Mutating an antibody Fv against integration host factor subunit alpha

The surface in question on integration host factor subunit alpha, part of a bacterial DNA-bending protein, comprised two helices and the short loop joining them, with greasy and charged side chains close together. All structures and effects on binding were computational predictions, not experimental measurements.

Target sequence: MALTKAEMSEYLFDKLGLSKRDAKELVELFFEEIRRALENGEQVKLSGFGNFDLRDKNQRPGRNPKTGEDIPITARRVVTFRPGQKLKSRVENASPKDE

Starting Fv: VH: QVQLVQSGAEVKKPGSSVKVSCKASGGTISDLVISWVRQAPGQGLEWMGWIVPFLGRTNYAQKFQGRVIITADESSNTAYMELNSLKSEDTAVYYCAKLSRPYDPSGRESSRNVLDIWGQGTMVTVSS VL: DIVLTQTPLSLPVSLGDQASISCRSSQSLLDSDGDTLLHWYLQKPGQSPKLLIYKVSNRFSGVPDRFSGSGSGTDFTLKISRVEAEDLGVYFCSQNTQLFPTTFGAGTKLELK

Folding the sequences together gives this model.
């Protein structure tokens, strides 16, 4: 089972006493601000959790595997997430179910 | 029930900064949404901004963007509002207020939180 | 931002009078969920504001039934059926149709003649 934004909103309603409307809107705004920062080329740093970084992948030589013809690989921007040490430690110290 | 107690009155010179505190009791500051609202003498209420500590978020009214910093400190259970580059028109009472779901004994719930618990206010006077 | 215009700015009364305070918004306060997010606060002399009415007509806990709110769209009214001494102070309408900002009217001072 995966954690969803709806479940995050239910936590804010149940545990913190926020209205359902405000809880949902706060969760959406949090992710929207992350989205907007990344669209604008800004790094997102979440203390105690991790960083969202942007990496530009440059155009570079490639090869058509069928023809052997050289073709360039298009430059693009990608988003990466790097977990912080607190997050890594908590995950590593948890009891794994399938490992 | 949550209570909010603010720091005492301050007199400041133009160009300086002020940092007003808002200490919570009966609840944990990181679980509260705290707004700051000011009132110039004889004037109405003006929302300045808020902090949502459990999401690490602040949002400010456009008028105050760049001059106001709202923070919260879990160890002291206190929220702070700092206003920089003070001018005489910043003379006002500054309130912190908690966003809450309105209590309704009939069982009807508000669809949105309101400001229902306010601090006592902090007078900030800016004069030369 | 949504502008709230209150009238009158000062309302002299005698105890026992009916009082009526108007608030007009620059745009509809009806939200996407069908709620109208117009609220009323009272600030008594020397005190912080206190919530009276939320969502147009709902009295907050402990608010006497002599207070009533009405209105829709952009026009709203707060009525006090019989003014008592503890009702004196400044009344503010407020809206939070979006998550932020909250905006307020300029206030109506209810005072003795």

Numbering ran sequentially along each chain. Residues without a heavy-chain or light-chain label belonged to the target. The starting Fv, which the model could not place with confidence, served as the first lead.

1. If light-chain D33Y (CDR-L1) and light-chain L99Y (CDR-L3) were made, binding would be expected to suffer. Tyrosines often enrich antibody interfaces, but this mutant also lacked a reliable pose, so no contact could explain the decline.

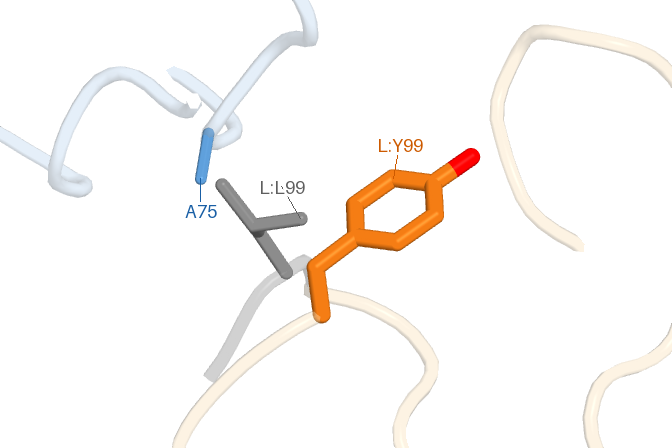
Light-chain L99Y near target A75, with the old side chain gray, the new one orange and the target blue, as in all close-ups. Dashes in these pictures mark polar contacts in a single prediction; the text counts only contacts that most of the models share.

2. The binder was changed by heavy-chain S110T and R112W (CDR-H3) and light-chain D31W (CDR-L1). Predicted binding was impaired. Two charges gave way to bulky rings, yet the placement remained uncertain and the cause unknown.

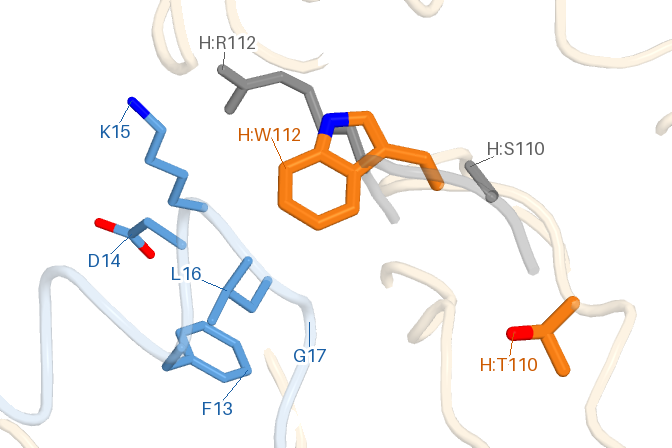
Heavy-chain R112W and S110T beside target F13 through G17.

3. The binder was altered by heavy-chain V52F and F54I (CDR-H2) and light-chain L99F. Its predicted grip loosened. Reshaping these hydrophobic side chains produced no trustworthy complex to interpret.

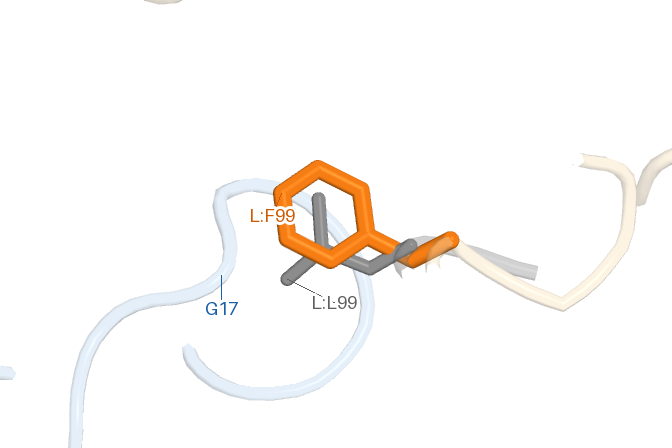
Light-chain L99F near target G17.

4. The heavy-chain R101P mutant was predicted to bind less strongly. Proline removed a charge and restricted the CDR-H3 backbone, but the Fv still had no settled position.

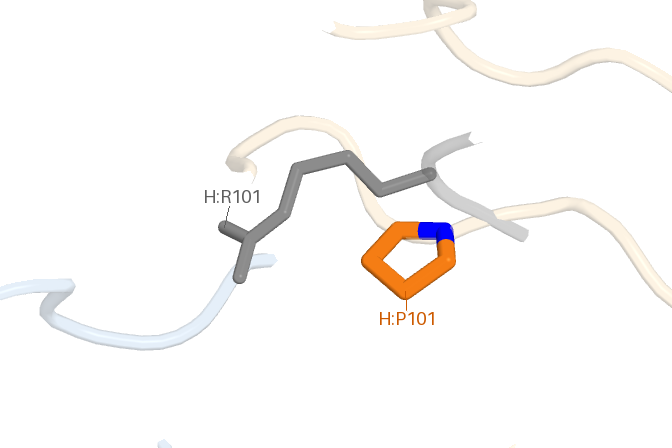
Heavy-chain R101P, with no target residue near enough to draw.

5. Heavy-chain R57M and R101P with light-chain P101R versus the current lead: a large predicted advantage to the mutant. A credible pose emerged. Heavy-chain M57, in CDR-H2, rested against L26, L29 and F30, a greasy helical patch plausibly better suited to methionine than to charged arginine. Heavy-chain P101 only brushed G17, and light-chain R101, in CDR-L3, made no lasting contact. The methionine offered the simplest explanation, though it was never tested alone. All three swaps were carried forward.

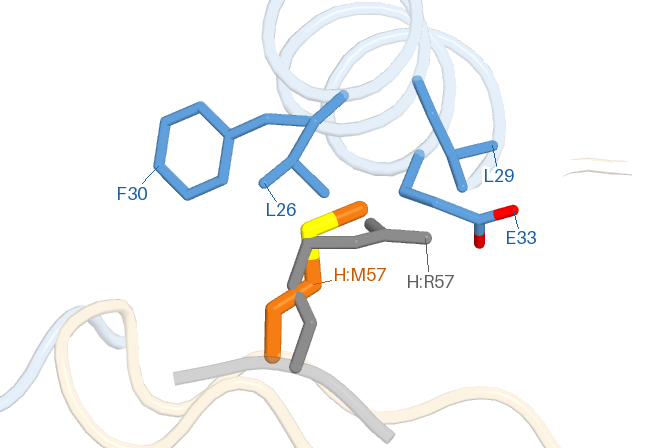
Heavy-chain R57M with target L26, L29, F30 and E33.

6. If light-chain S32Q were made, binding would be expected to stay about the same. The CDR-L1 serine had hydrogen-bonded to R21, whereas glutamine simply leaned on it, and light-chain L99 lost touch with L29. That hydrogen bond seemed dispensable, and the current lead stayed.

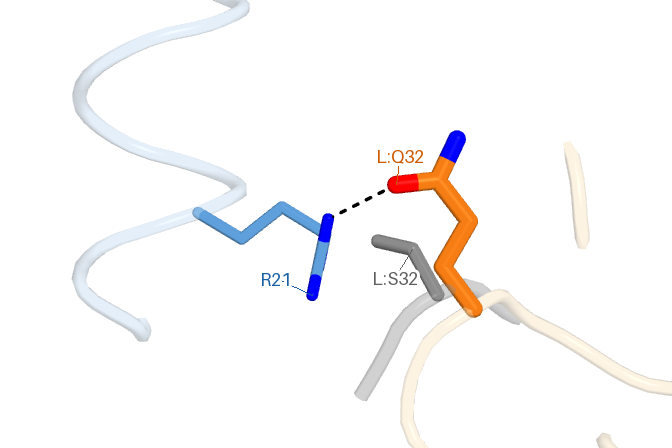
Light-chain S32Q beside target R21.

7. The binder was changed by heavy-chain F54K and light-chain L99Q. Severe impairment was predicted. The phenylalanine had covered Y11, L12 and K15 on one helix, and the leucine had lain against D22, E25, L26 and L29 on the other. With both made polar, the model could no longer place the Fv reliably, suggesting that at least one was an important hydrophobic anchor.

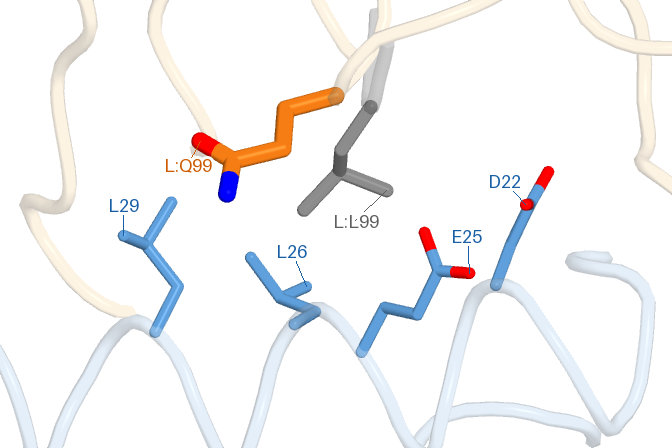
Light-chain L99Q overlaid on the earlier pose, with target D22, E25, L26 and L29.

8. The binder was altered by heavy-chain P101S and R108K, both in CDR-H3. Its predicted grip tightened. The serine grazed L16 and G17, much as proline had grazed G17, and neither residue at heavy-chain 108 held the target. However, heavy-chain R112 gained packing against F13 and G17 and a hydrogen bond to the F13 backbone, while light-chain S32 lost its bond to R21. Removing proline may have let the loop settle differently. Both swaps entered the current lead.

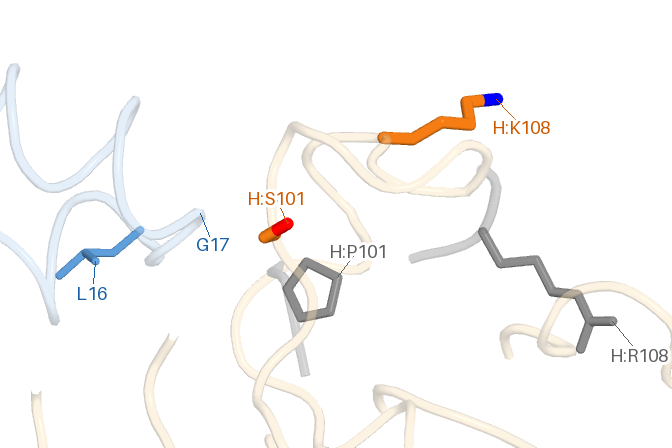
Heavy-chain P101S and R108K, with target L16 and G17.

9. The mutant with heavy-chain L55P and light-chain D31N and L99F was predicted to bind far less strongly. Heavy-chain L55 had touched L26, light-chain D31 had touched R21, and light-chain L99 had fitted along the D22 to L29 stretch. The pose became unreliable. A distorted CDR-H2, a lost charge or an oversized ring could each have been responsible.

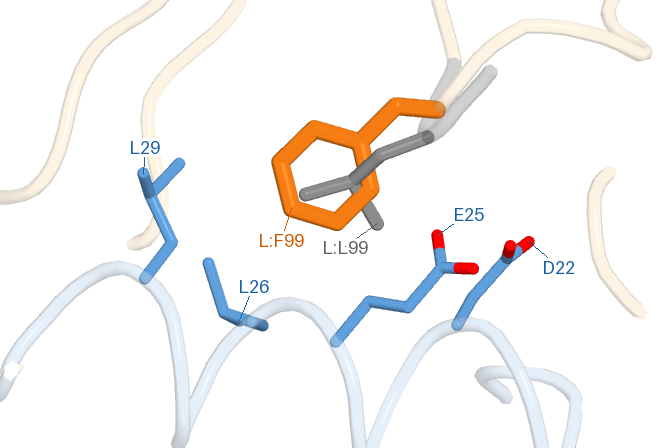
Light-chain L99F with target D22, E25, L26 and L29.

10. Heavy-chain P102G with light-chain F100R versus the current lead: a large predicted advantage to the lead. The CDR-H3 proline had pressed on K15 and G17, whereas glycine scarcely reached G17. The CDR-L3 phenylalanine had covered L18 and D22, but arginine lay against L29 instead. Heavy-chain N113 lost its hydrogen bond to the S19 backbone, and light-chain D33 and T97 lost theirs to R21. Uncovering hydrophobic L18 was a plausible cost, although the swaps were not separated.

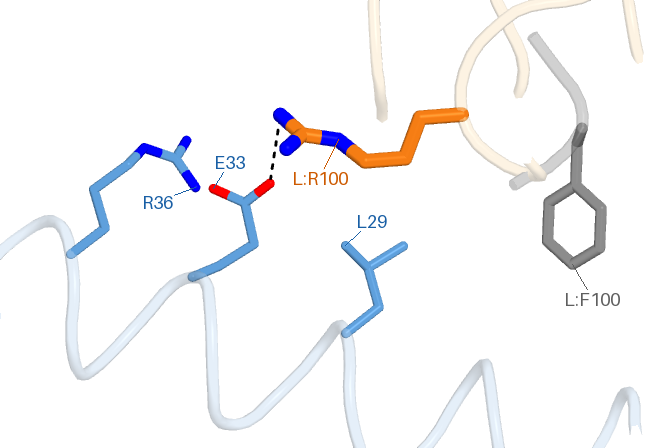
Light-chain F100R with target L29, E33 and R36.

11. If heavy-chain D31A were made, predicted binding would be compromised. This CDR-H1 aspartate had formed a salt bridge with K15, while alanine merely skimmed L16. Hydrogen bonds from heavy-chain R112 to F13 and heavy-chain N113 to S19 also vanished. This lone swap suggested that the charge pair helped seat the neighboring CDR-H3 too.

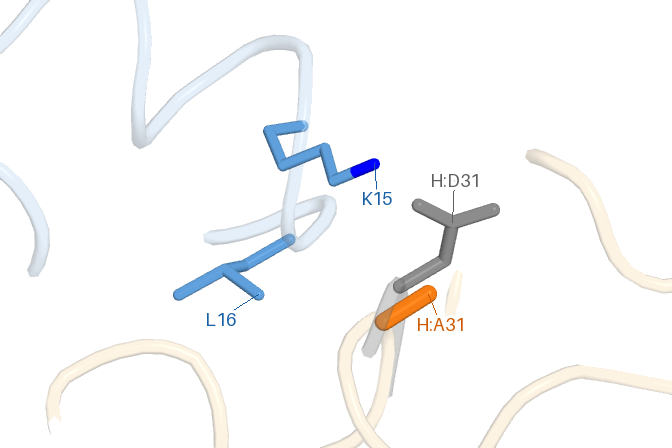
Heavy-chain D31A beside target K15 and L16.

12. The binder was changed by heavy-chain R112K and N113P. Predicted binding was impaired. The arginine had hydrogen-bonded to the F13 and L18 backbones, and the asparagine to S19 and D22. Lysine formed a salt bridge with D22, but proline, unable to donate a hydrogen bond, made only glancing contact with L18 and D22. Even with a new salt bridge from light-chain D33 to R21, the charge pairs apparently did not make up for the lost hydrogen bonds.

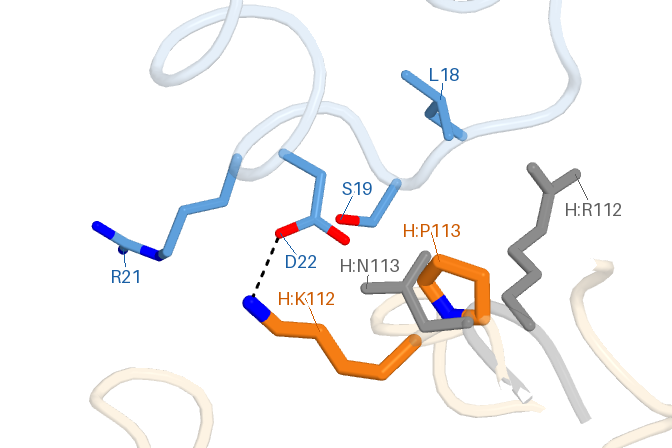
Heavy-chain R112K and N113P with target L18, S19, R21 and D22.

13. The binder was altered by heavy-chain P102L. Its predicted grip tightened. Leucine gave up proline's contacts with K15 and G17 and made no stable ones itself. Elsewhere in CDR-H3, heavy-chain R112 left F13 and G17, heavy-chain E109 met S19 and hydrogen-bonded to the K20 backbone, and the heavy-chain S111 backbone bonded to S19. The benefit presumably came from this rearrangement, and the mutant became the current lead.

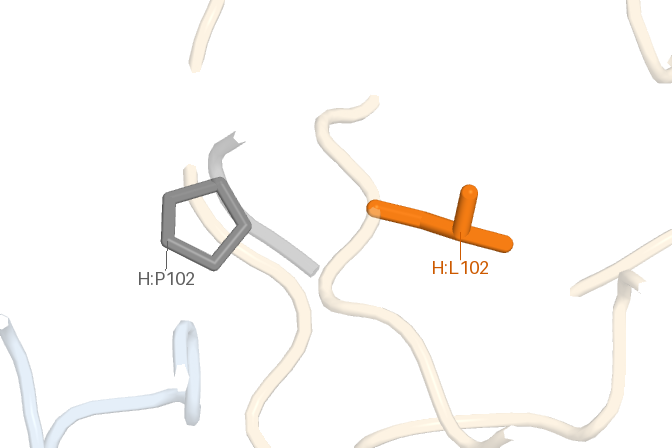
Heavy-chain P102L, with no target residue near enough to draw.

14. The light-chain F100W mutant was predicted to bind less strongly. Tryptophan kept phenylalanine's packing on L18, D22 and L26 and added a hydrogen bond to D22. Yet heavy-chain E109 and S111 lost their hold on S19 and K20. The larger ring may have displaced CDR-H3, so a local gain came at a cost elsewhere.

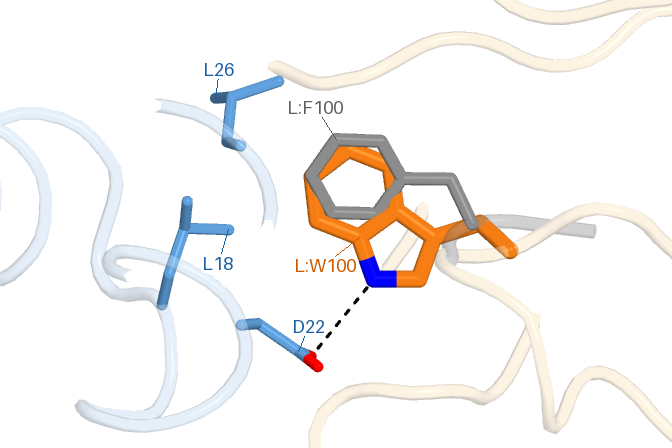
Light-chain F100W with target L18, D22 and L26.

15. Heavy-chain M57T and S110T versus the current lead: a predicted advantage to the lead. Methionine had spanned L26, L29 and F30, whereas the shorter threonine hardly reached L29 and F30. At heavy-chain 110, a faint contact with S19 disappeared. CDR-H3 also lost hydrogen bonds to S19 and K20 and the salt bridge from heavy-chain R112 to E25, so either swap could have contributed.

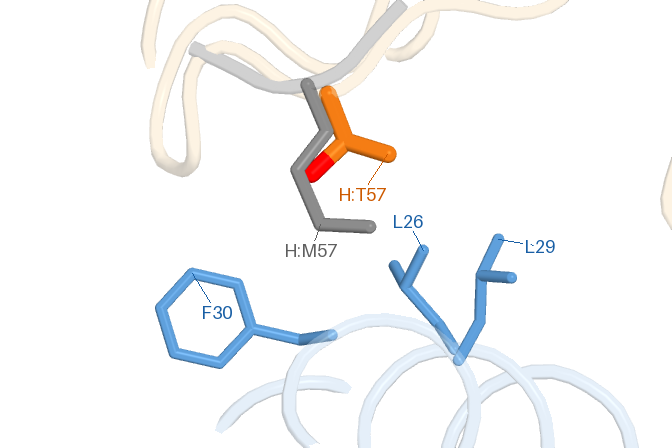
Heavy-chain M57T with target L26, L29 and F30.

16. If heavy-chain L32I and light-chain D31K were made, binding would be expected to suffer. The CDR-H1 isoleucine, like leucine, only brushed L16. The light-chain aspartate had formed a salt bridge with R21, whereas lysine just grazed E25. CDR-H3 traded some hydrogen bonds for others and lost its salt bridge to E25. Reversing the charge beside R21 seemed the likelier cause.

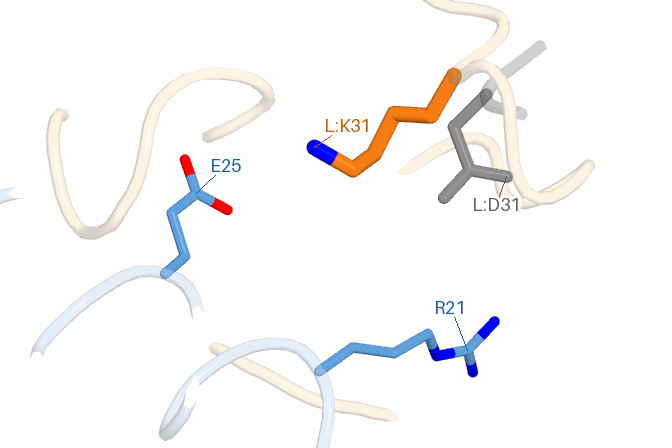
Light-chain D31K with target R21 and E25.

The best design was mutant 13, carrying heavy-chain R57M, R101S, P102L and R108K and light-chain P101R. It was predicted to bind far better than the starting Fv, with moderate confidence in its interface.

Final Fv: VH: QVQLVQSGAEVKKPGSSVKVSCKASGGTISDLVISWVRQAPGQGLEWMGWIVPFLGMTNYAQKFQGRVIITADESSNTAYMELNSLKSEDTAVYYCAKLSSLYDPSGKESSRNVLDIWGQGTMVTVSS VL: DIVLTQTPLSLPVSLGDQASISCRSSQSLLDSDGDTLLHWYLQKPGQSPKLLIYKVSNRFSGVPDRFSGSGSGTDFTLKISRVEAEDLGVYFCSQNTQLFRTTFGAGTKLELK

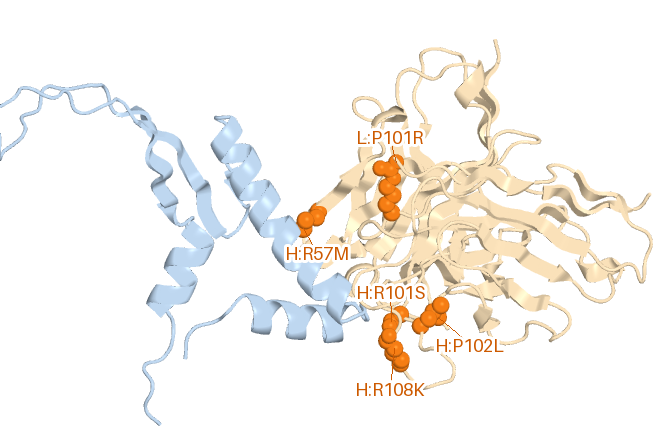
The final complex, with the target pale blue, the binder pale orange and side chains differing from the start as orange spheres.

Overall, the predictions favored hydrophobic cover for the helices: a long, flexible methionine at heavy-chain 57 over L26, L29 and F30, supported by heavy-chain W50, V52 and L55, and an aromatic heavy-chain F54 against Y11, L12 and K15. Light-chain L99 and F100 extended that cover across L29, L26 and L18.

Around this core, they favored matching charges, with heavy-chain D31 facing K15, light-chain D31 and D33 facing R21, and heavy-chain R112 facing D22 and E25. The stretch from G17 to K20 suited hydrogen-bonding partners, supplied by heavy-chain E109, S111 and N113. These appeared to depend on loop shape, with serine and leucine preferred to proline at heavy-chain 101 and 102.

The predictions argued against removing the aspartate facing K15 or enlarging light-chain F100. Less certainly, since those swaps came in groups, they also disfavored polar or shortened hydrophobic anchors, a positive charge at light-chain 31, and proline at heavy-chain 55 or 113.